User: What surface does this minibinder cover on its target, an IrrE N-terminal-like domain-containing protein?

Target: MNDLLEYLMNYALEAGIGVIYDATLPSNAPSVSYAKSRIIIFNGNWARRFESPFILAHEIGHIVLQHRCSSLAAPTIKIKMEHEADVFATKIIWNYSTLIGVEYDNVCSFMQAFEIPNRMFETVRKLMRAC

Starting binder: DEELEEALEDLEELIEEYREGKKEYLEKLKKAKSKEEKKELLEAWFKFLFIMAIKMKKIQQKFKKLIKGDKKLRRKFLEKFYKITQ

Predicted complex (target, then binder):
């Protein structure tokens, strides 16, 4: 098990979040979070798995932030929730890096080390400046 | 400790339930002839996984109380589950 992935599974356990890691799902099936029930069905067979820890952190974010979105919700609300979950995932991985005592001098080295999606560049830049 | 052993037994039982459900799902998937049958099987599989996740959450809550930050015990718990569901 990847060390970051193990950290995130422990985070979920401490937060009272149930996670099922299933590798029998189709490689194109998305991982799913149920914020009310506080459970995650995580697709261990995702085709582009180089972002796997970030995706788990993103799903945890939906639960912690209590994101509940009906089919009647405006598209802008859904986009906002997805961004908030992305920010949560970036922050939790940043916190992990500080807990293991690793320092990064620039944004790109951090993002490459933890496979953070390129869309999070500004979020990482702000996190590094505040620290 | 008897409570810890009970929680580990609960985990073993859940893993066996998952394995049996997985076996049944995969057998039905092999026999499915249409895209609609495969879709229905996948939907049923998601419902099964939802139930498994609820049960796992209950077991995790027991372990959280019992191991109280023991990193080695926690790692063994997560590895046991992770190993099986791969």
């Amino acid at each position: 098990m990847n060390d970051l992935l193990e950290y995130l599974m422990n985070y979920a356990l401490e937060a009272g979040i149930g996670v099922i890691y299933d590798a029998t799902l189709p490689s194109n099936a998305p991982s799913v979070s149920y914020a009310k029930s506080r459970i995650i069905i995580f697709n261990g067979n995702w085709a582009r798995r180089f972002e796997s820890p970030f995706i788990l952190a993103h799903e945890i974010g939906h639960i912690v932030l209590q994101h509940r979105c009906s089919s009647l919700a405006a598209p802008t609300i859904k986009i906002k929730m997805e961004h908030e979950a992305d920010v949560f995932a970036t922050k939790i991985i940043w916190n992990y890096s500080t807990l293991i005592g690793v320092e990064y001098d620039n944004v790109c080295s951090f993002m490459q080390a933890f496979e953070i999606p390129n869309r999070m560049f500004e979020t990482v830049r702000k996190l590094m400046r505040a620290c | 400790d008897e409570e810890l052993e009970e929680a580990l037994e609960d985990l073993e039982e859940l893993i066996e339930e998952y394995r049996e459900g997985k076996k049944e799902y995969l057998e039905k998937l092999k026999k499915a002839k249409s895209k609609e049958e495969k879709k229905e099987l996948l939907e049923a599989w998601f419902k099964f996984l939802f139930i498994m996740a609820i049960k796992m959450k209950k077991i995790q809550q027991k372990f959280k109380k019992l191991i109280k930050g023991d990193k080695k015990l926690r790692r063994k718990f997560l590895e046991k589950f992770y190993k099986i569901t791969q």

Model: The binder's second helix crosses the target's strands around I20 and I39 and reaches the loop at L25 and P26. Its third helix lies along the target's helix from L5 to E14. Every structure and binding effect here is computed, not measured, and reflects how a structure prediction model rates the interface.

User: What does K57->H do in the binder's second helix?

Model: It comes out behind in the prediction. Lysine hydrogen-bonds to the backbone of target S37. Histidine bonds to the backbone of G16 instead and lies against I17, G18 and I39, apparently a poor exchange for lysine's reach.

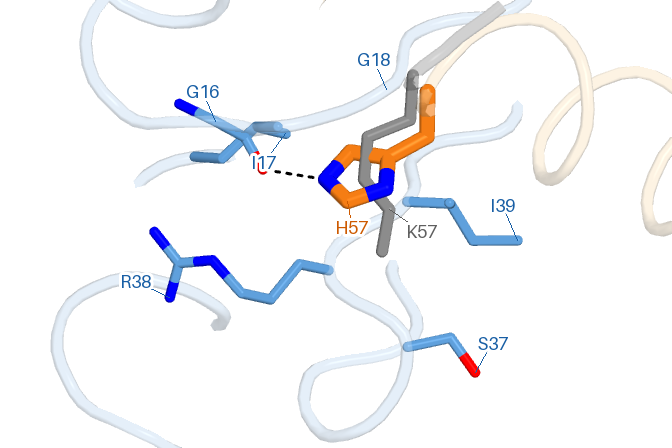
K57->H near target G16, G18 and S37, with the old side chain gray, the new one orange and target residues blue. Here and below, any dashes link polar atoms that lie close in one sampled model; the text goes by what most predictions agree on, which may be fewer bonds.

User: And Y82->L, in the third helix?

Model: Predicted affinity holds about level. Tyrosine touches target M1, L5 and Y21, and leucine keeps only M1, so a ring seems dispensable here. The starting design remains the running best.

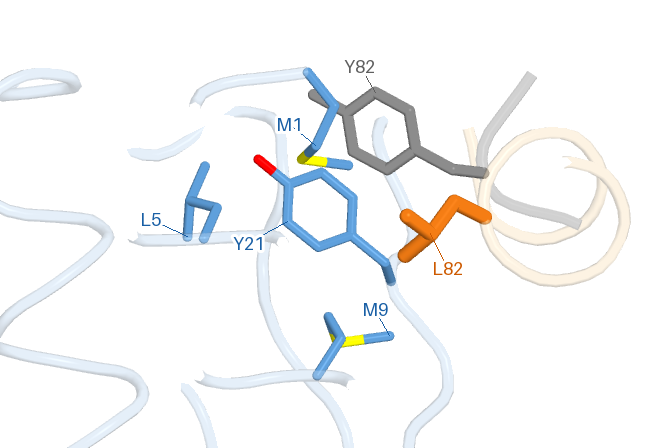
Y82->L beside target M1, L5 and Y21.

User: How about L49->N/A53->R?

Model: This mutant is a far poorer predicted binder, with no reliable placement on the target. The original residues cover target I20, L25, I39 and I41. Polar groups probably suit that greasy patch badly, though the two effects can't be separated.

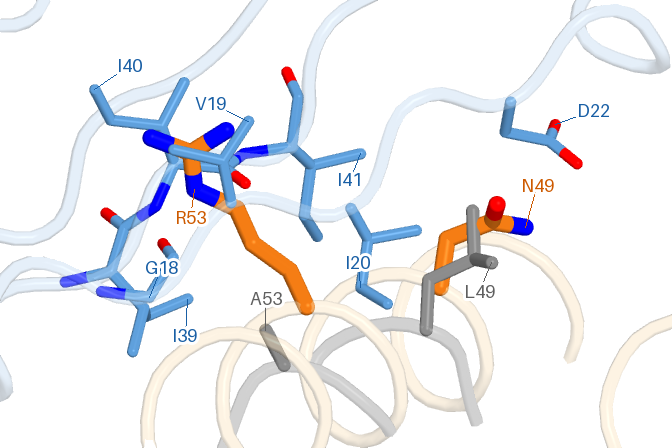
L49->N/A53->R laid onto the earlier pose, near target I20, I39 and I41.

User: What about K57->Y?

Model: It underperforms in silico. Tyrosine keeps the contacts with target G16 and G18 but, like histidine, loses the bond to S37's backbone, which suggests that bond matters.

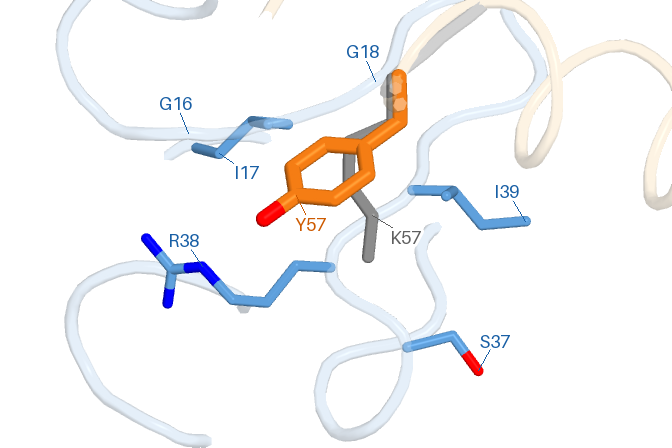
K57->Y beside target G16, G18 and S37.

User: How does F50->W/A53->F fare?

Model: Predicted affinity drops sharply, and the complex has no dependable arrangement. F50 normally rests on target Y34, S37 and I39, and A53 on I20 and I39. Enlarging both plausibly crowds the strands.

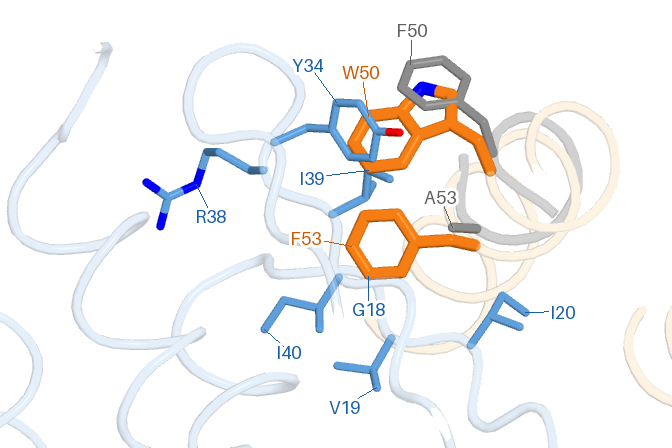
F50->W/A53->F laid onto the earlier pose, near target I20, Y34 and I39.

User: What happens with R74->F, in the third helix?

Model: It is predicted to strengthen binding and becomes the running best. Arginine offers a hydrogen bond to target N10 and a salt bridge to E14. Phenylalanine instead lies across E6, M9, N10 and L13. Covering the helix's nonpolar M9 and L13 seems worth more than those polar links.

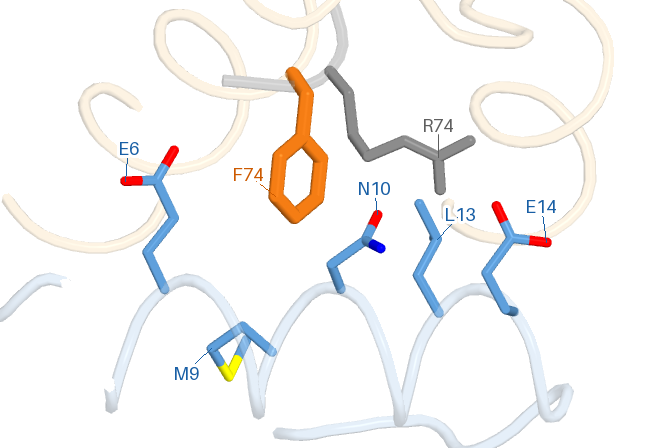
R74->F against target M9, N10, L13 and E14.

User: With F74 carried forward, what does F46->R do?

Model: The prediction hardly moves, so F46 stays. Arginine keeps target L25, perhaps through its hydrocarbon stem, but loses I41. New contacts from binder K57 and F81 may compensate.

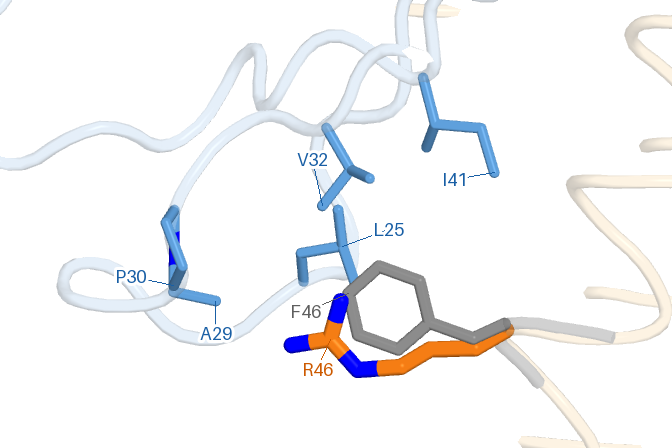
F46->R near target L25 and I41.

User: And T85->A, near the binder's tail?

Model: It ties with the running best in silico and isn't kept. Threonine's hydrogen bond to the backbone of target Y21 gives way to simple packing on that residue, so the bond looks optional.

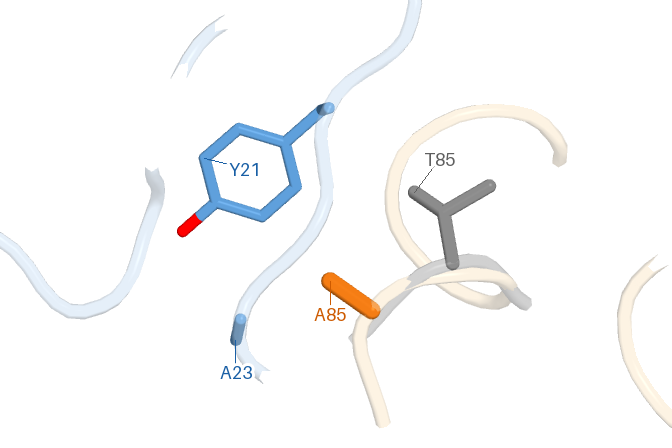
T85->A beside target Y21 and A23.

User: What of L49->F/L78->R?

Model: The pair falls far behind in the prediction. R78 gains a salt bridge to target E6 but abandons M1 and M9. F49 keeps L25 and I41, yet it and binder W45 lose D22, and binder L42 leaves P26. The ring may displace that end of the helix, though either replacement could be responsible.

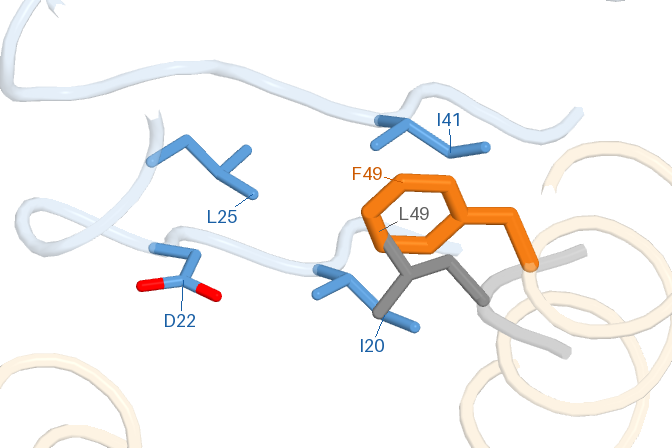
L49->F among target I20, D22, L25 and I41.

User: How does K22->A/I54->M compare?

Model: It is predicted to weaken binding greatly, leaving no trustworthy pose. K22, in the binder's first helix, touches target T24, and I54 touches I39. Those modest contacts don't explain so large a loss.

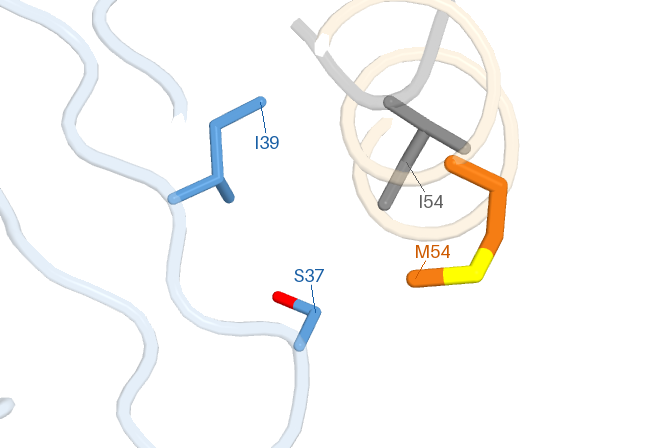
I54->M near target S37 and I39.

User: And L42->R/K64->V, at opposite ends of the second helix?

Model: This mutant underperforms badly in silico. R42 loses leucine's hold on target P26, while V64 keeps L13 but loses E14, including a backbone hydrogen bond. Both ends seem to loosen, and neither replacement can be singled out.

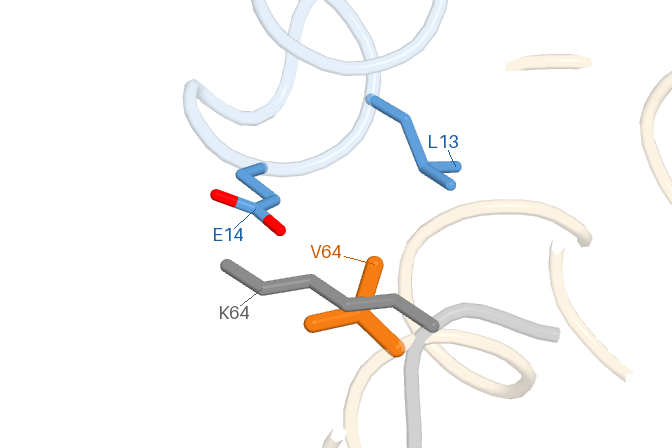
K64->V beside target L13 and E14.

User: What does L78->K/F81->W do?

Model: Predicted affinity is essentially unchanged, and neither is kept. Leucine covers target M1, E6 and M9, whereas lysine only grazes E6 and N10. The ring at 81 trades I20 and Y21 for M9 and V19, so a gain might mask a loss.

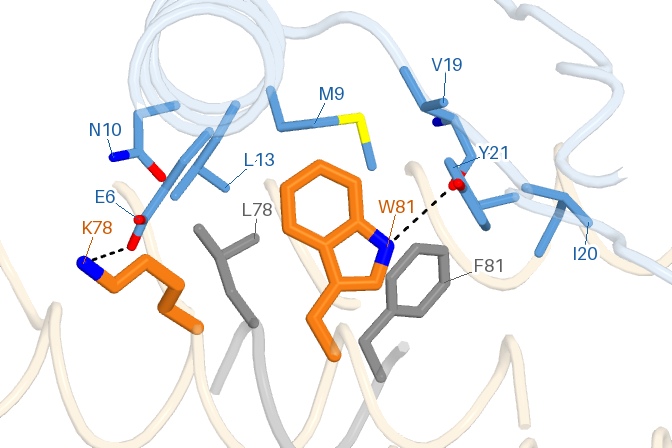
L78->K/F81->W near target E6, M9, V19 and Y21.

User: How about L42->Y/M56->F?

Model: It is a poorer predicted binder. Y42 adds target L25 to P26, and F56 adds V19 to I20. However, binder F46 loses L25, Q60 loses its bond to V19's backbone, and K64 loses L13. The added bulk may unsettle its neighbors.

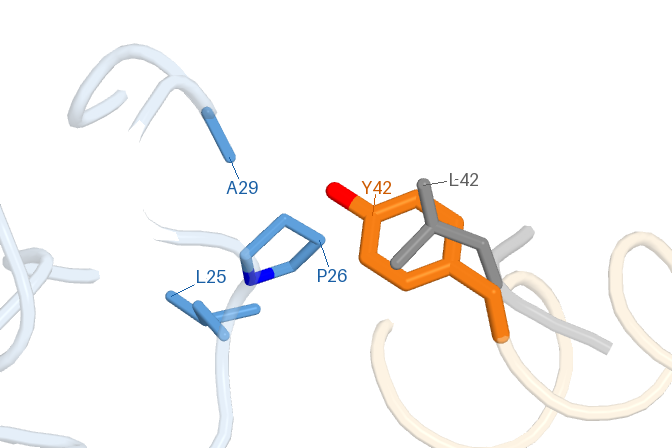
L42->Y beside target L25 and P26.

User: And F50->K/F81->I?

Model: Predicted affinity decreases steeply. K50 still meets target Y34 and I39 but loses S37 and brings charge to a largely nonpolar patch. I81 no longer holds I20 or Y21. Losing either ring could account for the drop.

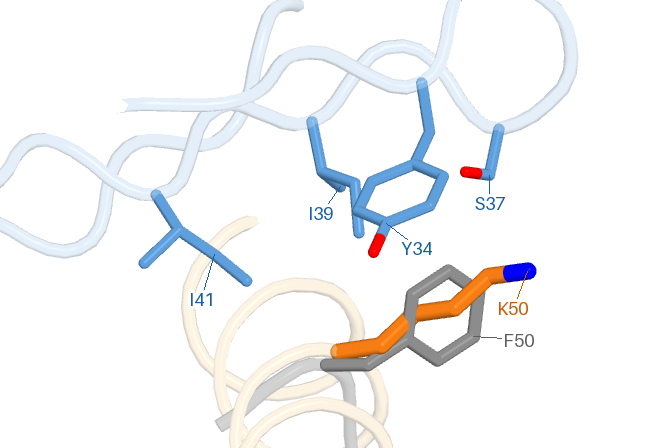
F50->K near target Y34, S37 and I39.

User: What does A53->W do alone?

Model: It comes out far behind in the prediction, without a credible docking. Alanine sits against target I20 and I39, apparently with little room to spare. That could also explain both earlier mutants that enlarge this position.

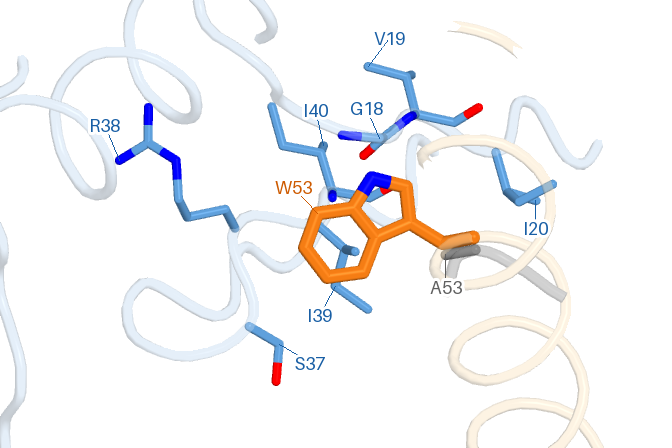
A53->W laid onto the earlier pose, near target I20 and I39.

User: And L49->Y alone?

Model: It is a much poorer predicted binder. Tyrosine keeps target I41 but loses D22 and L25. As with F49, binder W45 loses D22 and L42 loses P26, suggesting that a ring here pushes the helix off the target's loop.

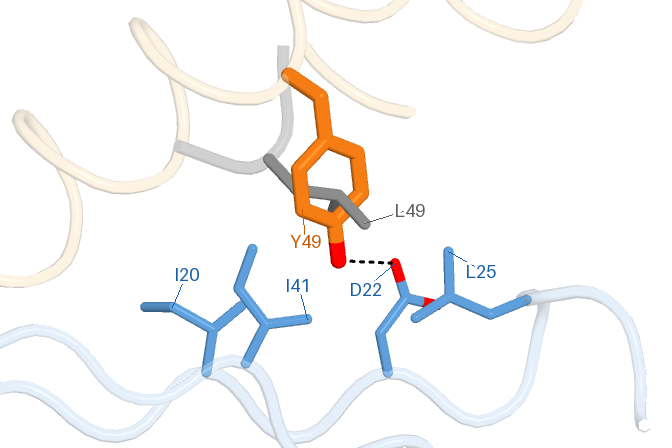
L49->Y among target D22, L25 and I41.

User: What about L42->N/Y82->A?

Model: Together they are predicted to weaken binding substantially. Neither new residue stays in contact, giving up target P26 at one site and M1 and Y21 at the other. Lost nonpolar cover is a likely cause, but each one's share is unclear.

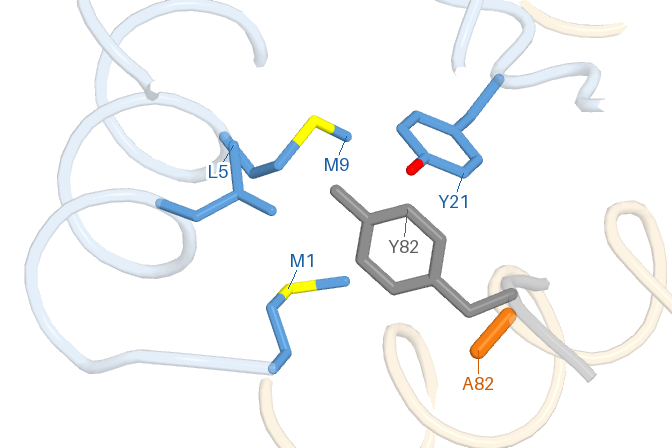
Y82->A near target M1, L5 and Y21.

User: How does L41->I/Y82->F fare?

Model: It outperforms the running best in silico, and both replacements are kept. Binder position 41 makes no lasting target contact either way. F82 adds target L5 and M9 to M1 and Y21, perhaps settling deeper without the hydroxyl. Binder K22 also gains a salt bridge to target D22 as W45 shifts from D22 to L25. Neither replacement is tested alone, so the credit is shared.

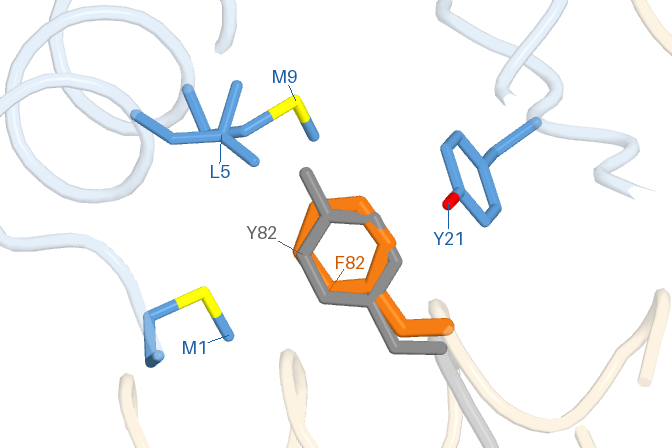
Y82->F among target M1, L5, M9 and Y21.

User: Which design is best overall?

Model: The one carrying L41->I/R74->F/Y82->F, a far better predicted binder than the start, with a confidently modelled interface.

Final binder: DEELEEALEDLEELIEEYREGKKEYLEKLKKAKSKEEKKEILEAWFKFLFIMAIKMKKIQQKFKKLIKGDKKLFRKFLEKFFKITQ

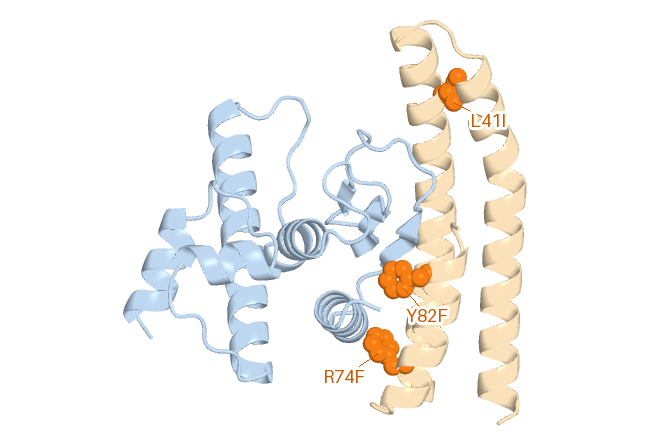
The final complex, with the target pale blue, the binder pale orange and side chains that differ from the start as orange spheres.

User: So what does this target want from a binder?

Model: The predictions favor nonpolar cover on the target's helix, with phenylalanine at binder 74 over M9 and L13. The best design also has phenylalanine at 82 beside target M1, L5 and Y21, though leucine matches tyrosine there.

Over the strands, they favor a close fit: alanine at binder 53 against target I20 and I39, leucine at 49 against L25 and I41, and lysine at 57 reaching S37's backbone. Paired replacements suggest, less firmly, keeping binder L42, F50, K64 and a ring at 81, while 46 and 85 tolerate the changes tried. The things to avoid are bulk at 53, rings at 49 or 57, and probably charge over the nonpolar center of the strands.